# Shaping a minibinder against a YaeQ family protein

The target is a YaeQ family protein, or possibly one domain of it. Its site is a surface of beta strands and adjoining loops that mixes nonpolar, polar and acidic side chains.

Target sequence: MALSATVYNFAVQLADVDRGVYADVELRVARHPSESAEFMVTRLLAYLLEYEDGIAFSDGGVSSTDEPAVLVRDLTGRLTAWIEIGAPAAERVHRGSKLADRVAVYTHREPDRVLAQLSGKPIHRAEAIPLYGFEPGFVDAAVAQLERRNTAGLSVTERRVYLDLNGVSLSTPIQEHRLG

Starting minibinder, 69 residues long: MEEEVVKEAKRLFKKYKRKLSEYGFVKAKVVSLFFKGDKVIVIFKYKGEFYEATFKDDKLIRKRNLNKR

The two are predicted to dock like this:
């Protein structure tokens, strides 16, 4: 029996006032068989919150040992951002920091536990790497509203995310921590 | 309880879509809506561009085109 990815469609109106980023974003997001819905929603949020030219989900996604879940490349193909999701192993974060201009981690888990798992391990430029989280229940609430075809509005102002997903309005501050 | 939260969000989106139309933004698409003190901030799309409107006591007191500076 072969397991295949489930494709989710998102039509997103993005208005990140904090960054001045405004776009209509059409996405086809493949959820891998090993990927939780919470992980998928978190990488979608990371994609939108880090949105810029050259941003992409990696082809390997959740199962890749060589690539992050979300990345940014410039026009020359240079890796400018390496974005990890969930509770990445320290060696993944370290690798990303050696290969990309910047690294960020977005987690749907408890930030204190993710920080503890990374604490004391060798991570290149750890002090420059943010770890972002959301209020408890935010990602779970978004998962509860998921459909195969989704319409969403996402705005960001004063470090707070306002997400309307399929008619349900959710919000969370962006919780920021540093690895180092 | 979750049903009531969904209905209230849809009600507010409809209310402020109508209010924007009354102020000349006909067929505006509300992106997000949130409260800031006694004000309602509405992020919306109109004719391909993003706007921010501020309402107080159901009156539009500020608007700006977010695509322009």
């Amino acid at each position: 029996m072969a397991l295949s990815a489930t494709v989710y469609n998102f039509a997103v109106q993005l208005a990140d006032v904090d960054r001045g980023v405004y776009a209509d974003v059409e996405l086809r997001v493949a959820r891998h068989p090993s990927e939780s819905a919470e992980f998928m929603v978190t990488r979608l949020l990371a994609y939108l919150l880090e949105y810029e030219d050259g941003i992409a989900f990696s082809d390997g996604g959740v199962s890749s040992t060589d690539e992050p879940a979300v990345l940014v490349r410039d026009l020359t193909g240079r890796l400018t951002a390496w974005i990890e999701i969930g509770a990445p192993a320290a060696e993944r974060v370290h690798r990303g920091s050696k290969l990309a201009d910047r690294v960020a981690v977005y987690t749907h888990r408890e930030p204190d536990r993710v920080l503890a798992q990374l604490s004391g391990k060798p991570i290149h430029r750890a002090e420059a790497i943010p770890l972002y989280g959301f209020e408890p229940g935010f990602v779970d609430a978004a998962v509860a509203q998921l459909e195969r075809r989704n319409t969403a509005g996402l705005s960001v102002t004063e470090r707070r995310v306002y997400l309307d997903l399929n008619g349900v309005s959710l919000s969370t501050p962006i919780q920021e921590h540093r690895l180092g | 309880m979750e049903e009531e939260v969904v209905k209230e969000a849809k009600r507010l989106f409809k209310k402020y879509k109508r209010k924007l139309s009354e102020y000349g933004f006909v067929k505006a698409k509300v992106v997000s809506l949130f409260f800031k003190g006694d004000k309602v901030i509405v992020i919306f799309k109109y004719k391909g561009e993003f706007y921010e409107a501020t309402f107080k006591d159901d009156k539009l007191i500020r608007k700006r085109n977010l695509n322009k500076r």

The structures here are computed rather than measured, so every effect on binding should be read as a prediction. The binder meets the site with its first helix, three strands and a loop near its C-terminus. Each step alters the working design, meaning the best-ranked sequence so far.

## The strands, the terminal loop and the first helix

What happens with Lys45His in the binder's second strand and Leu66Phe in its terminal loop?

The variant ranks far worse and is dropped. In the working design, Lys45 forms a salt bridge with target Asp24, and Leu66 rests against target Val17 and Tyr22. The variant cannot be placed reliably on the target. A mostly neutral histidine may forfeit the charge pairing, or phenylalanine may fit the leucine's space poorly.

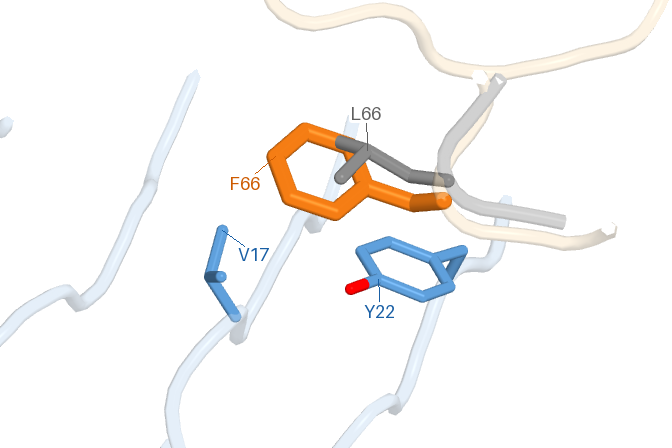
Leu66Phe, with the variant laid onto the earlier pose, showing the old side chain in gray, the new one in orange, and target Val17 and Tyr22 in blue. Throughout, dashed lines are the polar contacts of just the one model drawn; some don't hold up in repeat predictions, and the text doesn't count them.

How does the binder fare with Phe13Tyr in the helix and Lys68Ser in the loop?

It is predicted to bind more weakly, so the starting design stays. Tyrosine lies against target Asp164 as phenylalanine does, while position 68 has no lasting target contact in either form. The contacts do not explain the loss.

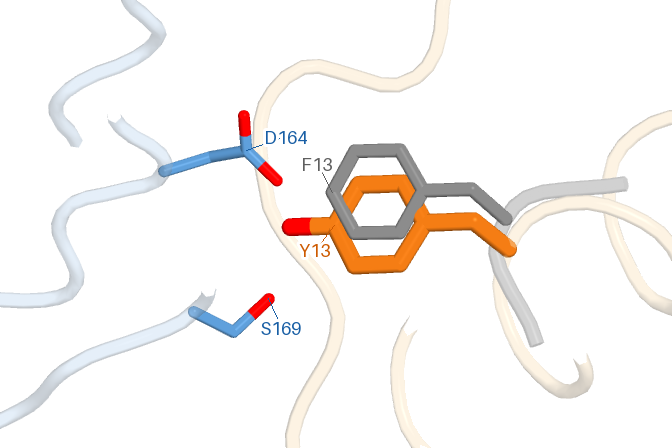
Phe13Tyr beside target Asp164 and Ser169.

What about Phe13Asn, paired with Asn67Phe in the loop?

This pair ranks worse and is set aside. Asn13 loses the ring's contact with target Asp164. Phe67 only grazes target Gly20 and Tyr22, little more than the asparagine's light touch on Tyr22, so it probably offers little in return.

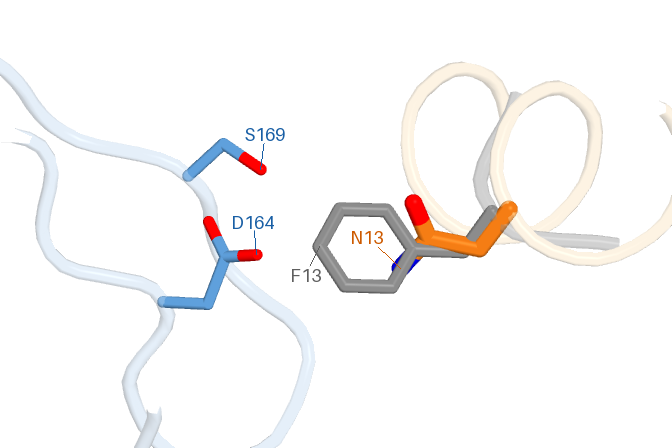
Phe13Asn with target Asp164 and Ser169.

What follows from Lys10Gln in the helix and Phe34Leu in the first strand?

Predicted binding is much weaker, and neither change is kept. Lys10 only brushes target Gly167, whereas Phe34 sits against target Thr157 and Tyr162. Losing that broad aromatic face is a plausible cause, but the variant has no dependable bound structure in which to check.

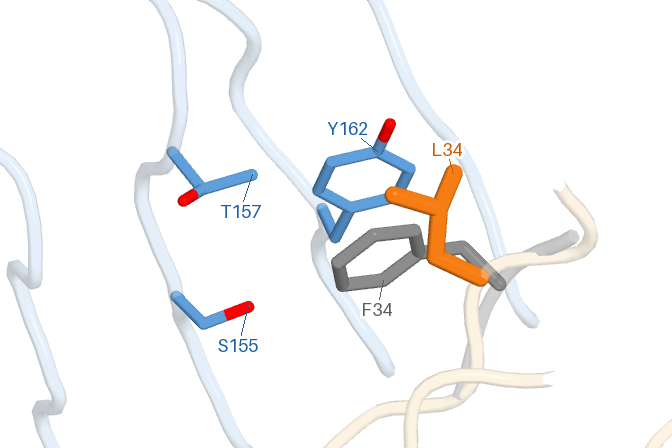
Phe34Leu, overlaid on the earlier pose, with target Ser155, Thr157 and Tyr162.

How do Lys29Ser in the first strand and Asn67Gln in the loop compare with the start?

They rank better, and both enter the working design. Where Lys29 simply leans on target Gln13, the short serine forms a hydrogen bond with it. Glutamine, one carbon longer than asparagine, turns a glancing contact with target Tyr22 into a fuller one, and binder Lys10 now settles against target Gly167. Either change, or both, could supply the gain.

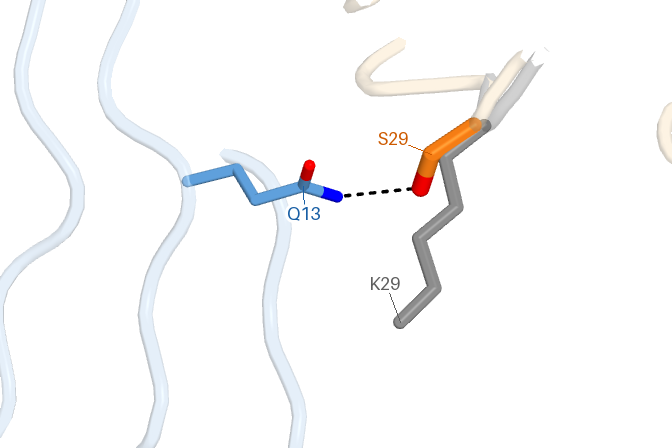
Lys29Ser next to target Gln13.

What do Ala9Ser in the helix and Leu66Val in the loop do?

Together they weaken predicted binding and are discarded. Ser9 hydrogen-bonds to target Ser169, which alanine hardly reaches. Val66 stays against target Tyr22 and adds a backbone hydrogen bond to it, but loses the leucine's contact with target Val17. That lost nonpolar contact may outweigh the new bonds.

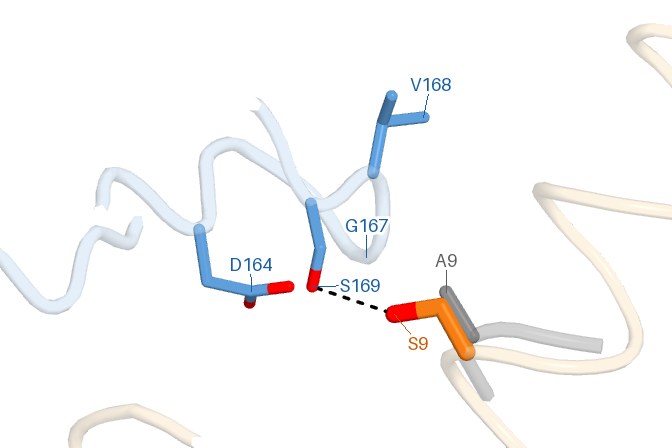
Ala9Ser among target Asp164, Gly167, Val168 and Ser169.

## The target's acidic side chains

What is the effect of Lys36Trp in the first strand with Gln67Met in the loop?

The result ranks worse, leaving the working design as it is. Tryptophan lies against target Glu158 but has no charge to maintain the lysine's salt bridge. Met67 contacts target Tyr22 as glutamine does. Elsewhere, binder Glu2 gains a hydrogen bond to target Gln145, while binder Lys10, Phe34 and Phe50 part from target Gly167, Thr157 and Leu14, respectively. The cost may therefore extend beyond the lost charge pair.

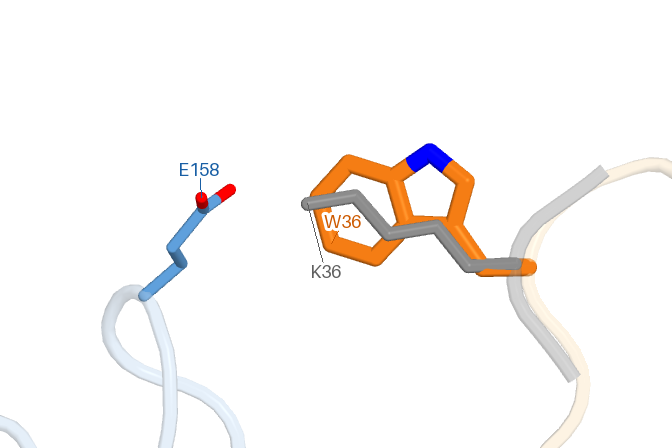
Lys36Trp facing target Glu158.

And Phe13Lys in the helix with Glu52Met in the third strand?

This variant is predicted to bind more tightly and becomes the working design. Where phenylalanine merely rests on target Asp164, Lys13 forms a salt bridge with it and a hydrogen bond with target Ser169. Met52 reaches target Val17, whereas Glu52 has no stable partner on the target, and binder Met1 gains contact with target Val168. Both changes make chemical sense, matching opposite charges and nonpolar surfaces, and their contributions cannot be separated.

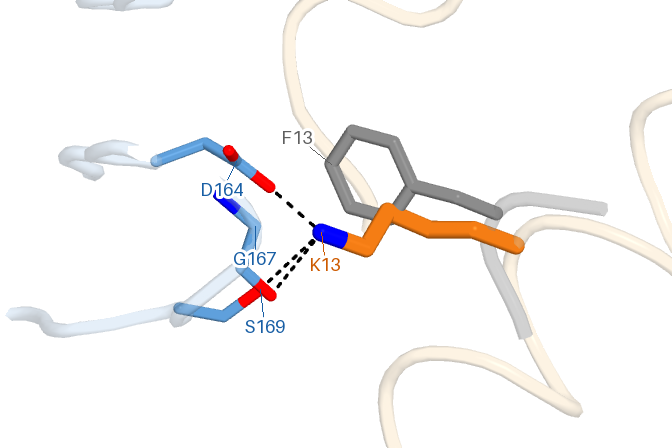
Phe13Lys with target Asp164, Gly167 and Ser169.

## The surface around target Gln13

What comes of Val31Phe in the first strand and Phe50Val in the third?

The swap ranks far worse and is not kept. Val31 normally contacts target Gln13 and Gly153, while Phe50 spreads across target Gln13, Leu14, Ala15, Tyr22 and Ala23. No trustworthy bound arrangement emerges for the variant. A ring at 31 may crowd the interface, and valine at 50 may leave a broad patch uncovered.

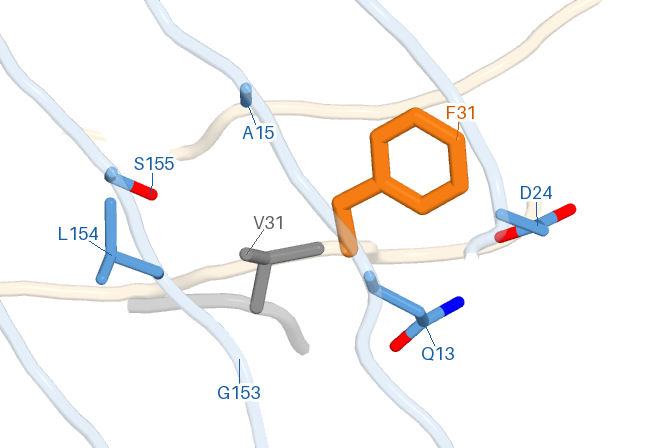
Val31Phe with target residues including Gln13, Gly153 and Ser155.

What if Val31Phe comes with Leu66Tyr instead?

Binding is again predicted to be far weaker, and the working design stands. Larger aromatic side chains replace the valine by target Gln13 and Gly153 and the leucine by target Val17 and Tyr22, and the binder's placement becomes uncertain. Val31Phe is common to both steps, which suggests that bulk is unwelcome there, although it is never tested alone.

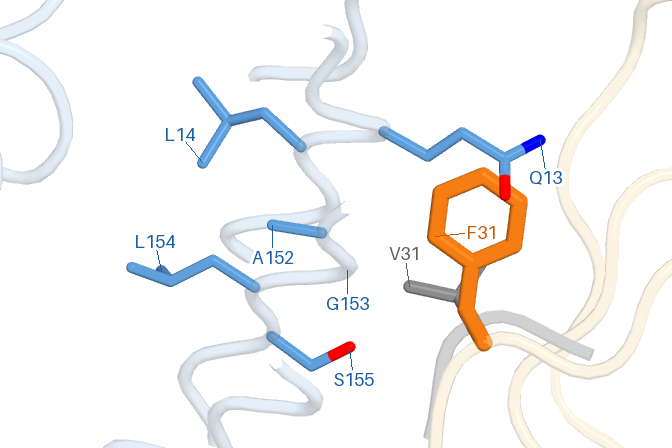
Val31Phe, superimposed on the earlier pose, near target Gln13, Leu14 and Ala152 through Ser155.

## The strands around target Ser155 and Asp164

Where do Ala9Gln in the helix and Ser32Asn in the first strand lead?

They give a design that ranks better, and both are carried forward. Gln9 turns alanine's faint contact with target Ser169 into close packing and a hydrogen bond to its backbone. Asn32 keeps the serine's hydrogen bond to target Ser155, adds bonds to the target backbone at Gly153, Ser155 and Tyr162, and nestles against Ser155 and Tyr162. Amides can both donate and accept hydrogen bonds, which probably suits these accessible backbone groups.

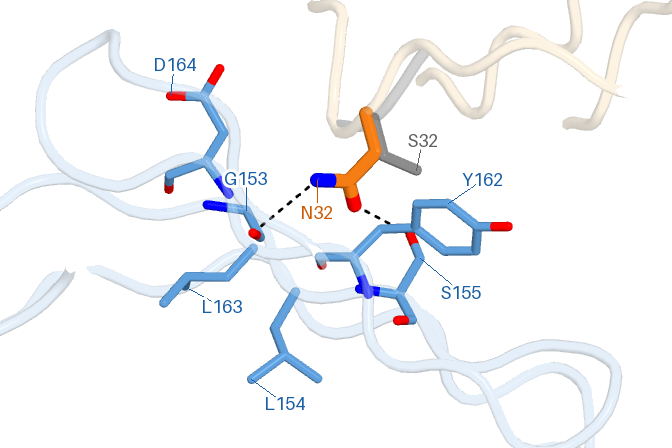
Ser32Asn with target Gly153 through Ser155 and Tyr162 through Asp164.

How does the design respond to Lys13Gln and, in the second strand, Ile43Met?

It ranks worse, and neither change stays. Gln13 hydrogen-bonds to target Asp164 but lacks the lysine's salt bridge and its current bond to the backbone of target Gly167. Met43 presses against target Ser155, in place of isoleucine's light contacts with Ala15, Val17 and Ser155. Binder Phe34 also loses target Thr157. The missing charge is one likely contributor.

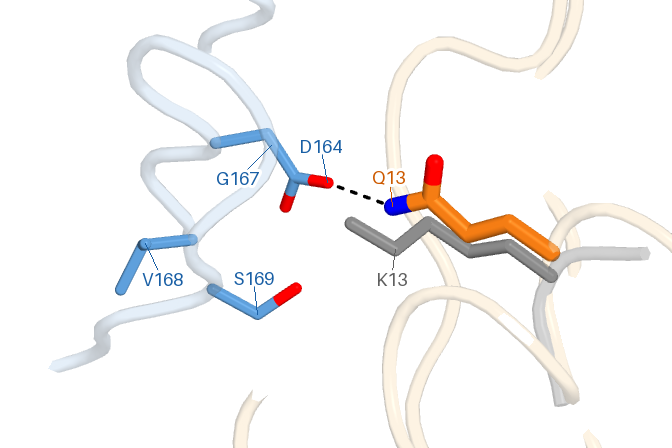
Lys13Gln near target Asp164, Gly167, Val168 and Ser169.

What happens when Lys13Ile accompanies Asn32Asp?

Predicted binding weakens sharply, so the pair is rejected. The binder adopts a different pose, with Ile13 holding no stable target contact and Asp32 only skimming target Gly20 and Tyr22. Isoleucine cannot pair with the charge of target Asp164, and charged aspartate cannot donate the hydrogen bonds that asparagine can. Either loss could unsettle the original arrangement.

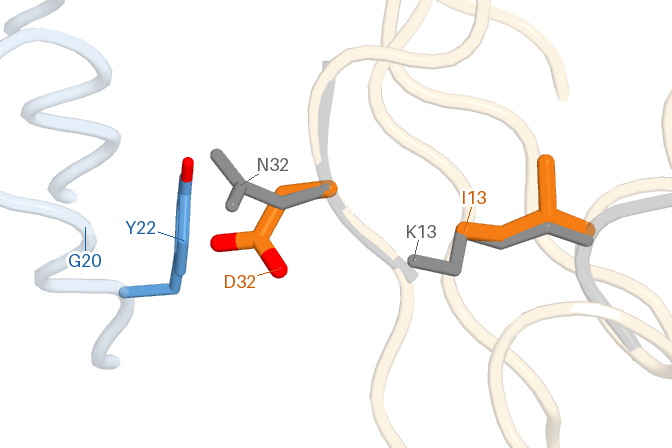
Asn32Asp and Lys13Ile, with the old binder laid onto the new pose, alongside target Gly20 and Tyr22.

What about Asn32Leu together with Phe50Val?

This variant ranks far worse and goes no further. Leucine's side chain cannot reproduce the asparagine's bonds to target Gly153, Ser155 and Tyr162, and valine offers less surface than Phe50 to the patch around target Ala15 and Tyr22. Both losses may matter, but the modelled complex is too uncertain to show new contacts.

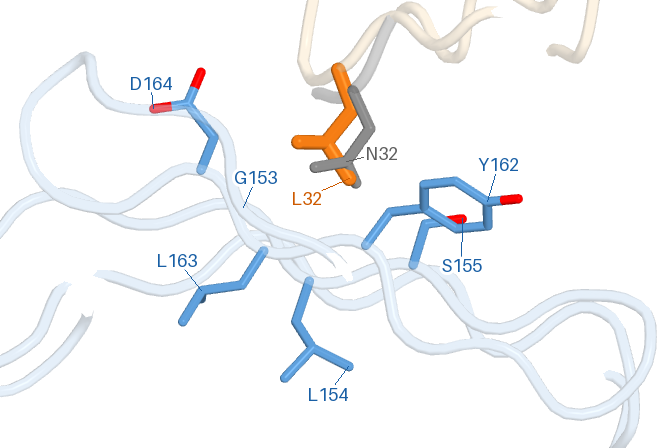
Asn32Leu with target residues including Gly153, Ser155 and Tyr162.

How do the helix changes Val6Ala and Lys13Thr turn out?

The binder is predicted to hold more weakly, so Val6 and Lys13 remain. Alanine scarcely reaches target Val168, against which valine fits closely. Threonine gives up the lysine's links to target Asp164 and Gly167 without a lasting replacement. Both new side chains appear too short for their partners.

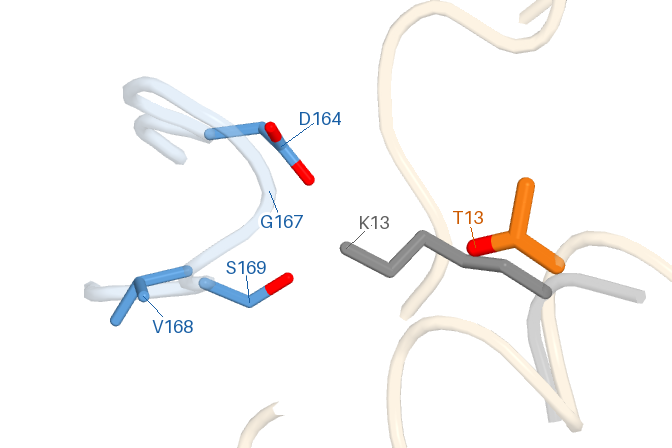
Lys13Thr opposite target Asp164 and Gly167 through Ser169.

What do Gln9Ser and Asn32Thr bring?

The pair ranks worse and is left behind. Ser9 loses the bond to the backbone of target Ser169 and makes only faint contact with Gly167 through Ser169. Thr32 lies against target Gly153 through Ser155 and Tyr162 and still hydrogen-bonds to Ser155, but the backbone bonds disappear. Binder Lys10 and Lys13 gain packing against target Gly167 and Asp164, respectively, while Lys13 loses its bond to Gly167 and binder Phe34 leaves target Thr157. Short hydroxyl side chains seem a poor substitute for this pair of amides.

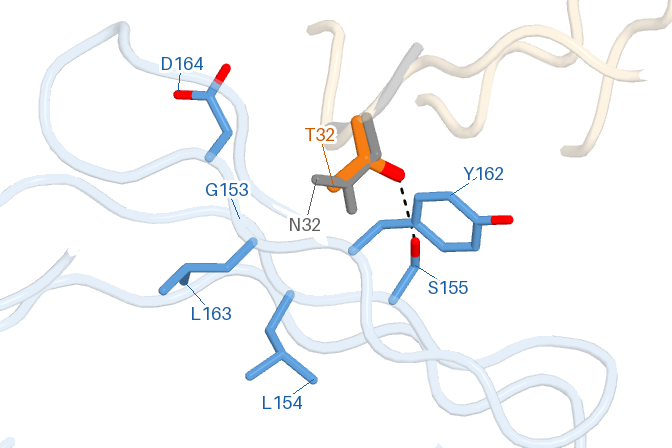
Asn32Thr with target Gly153 through Ser155 and Tyr162 through Asp164.

## The binder's first strand and terminal loop

What results from Phe34His with Leu66Tyr?

Much weaker binding is predicted, and the working design is retained. Histidine is smaller and more polar than the phenylalanine against target Thr157 and Tyr162, while tyrosine is bulkier than the leucine against target Val17 and Tyr22. Either could spoil the fit, though without a reliable placement the cause stays open.

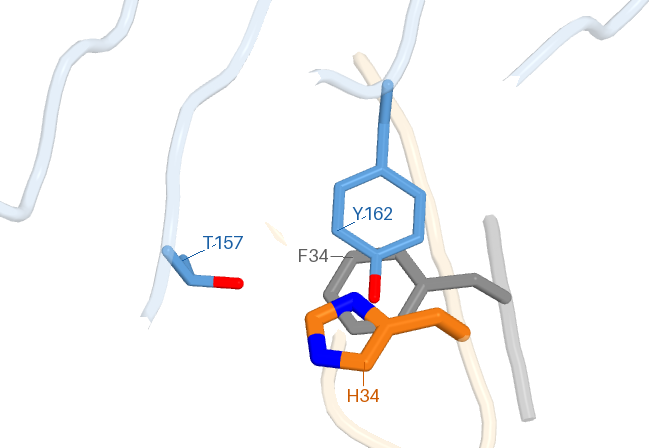
Phe34His by target Thr157 and Tyr162.

How does Ser29His fare alongside Asn32Leu?

The combination ranks worse and is not adopted. His29 preserves a hydrogen bond to target Gln13. Leu32 contacts target Gly153 through Ser155 and Tyr162, but without the asparagine's hydrogen bonds. In the binder's helix, Glu2 and Gln9 gain bonds to target Gln145 and Ser169, yet Gln9 and Lys13 lose their bonds to the target backbone and Val6 parts from target Val168. Because a defined pose survives with Leu32 here, Phe50Val may account for the larger drop when those changes are combined.

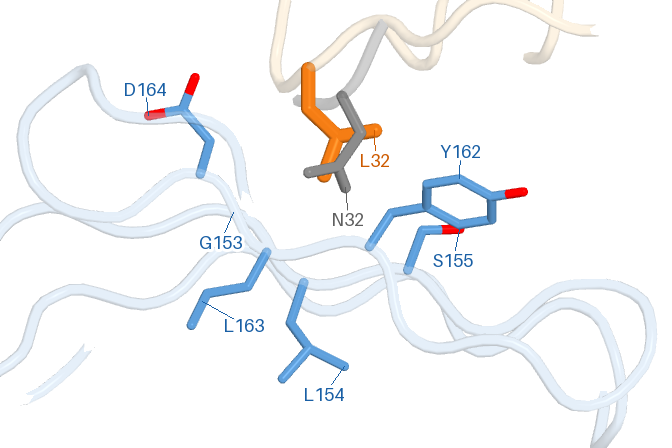
Asn32Leu amid target Gly153, Leu154, Ser155 and Tyr162 through Asp164.

## The whole interface

The best design carries Ala9Gln, Phe13Lys, Lys29Ser, Ser32Asn, Glu52Met and Asn67Gln. It ranks far better than the start, and its interface is predicted with confidence.

Final sequence: MEEEVVKEQKRLKKKYKRKLSEYGFVKASVVNLFFKGDKVIVIFKYKGEFYMATFKDDKLIRKRNLQKR

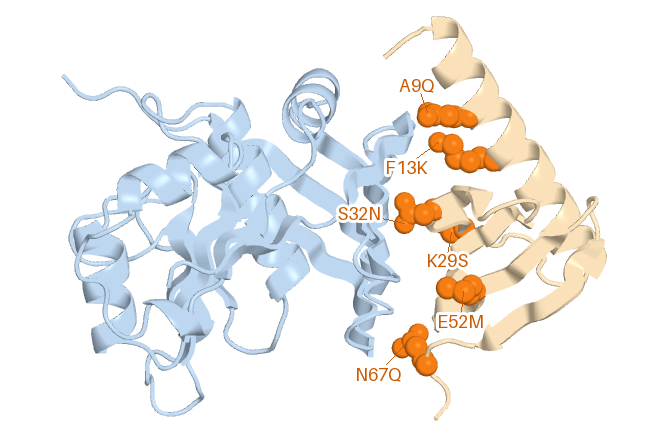
The final complex, with the target in pale blue, the binder in pale orange and the side chains that differ from the start as orange spheres.

What does this target want from a binder?

The predictions favor positive side chains opposite the target's acids, with binder Lys13, Lys36 and Lys45 meeting target Asp164, Glu158 and Asp24. They also favor amides that reach the target's backbone: binder Asn32 at target Gly153, Ser155 and Tyr162, and binder Gln9 at target Ser169. Binder Ser29 adds a hydrogen bond to target Gln13, and binder Gln67 rests on target Tyr22.

Nonpolar positions appear to need the proper size. The preferred binder has phenylalanine at 34 and 50, a compact valine at 31, valine at 6 against target Val168, and leucine at 66 spanning target Val17 and Tyr22.

Since the changes all come in pairs, these individual preferences are inferences. The predictions argue against removing the salt-bridging lysines, replacing Asn32, shrinking Phe34 or Phe50, or putting aromatic rings at 31 or 66. A new hydrogen bond does not ensure a better rank when an existing contact is lost along the way.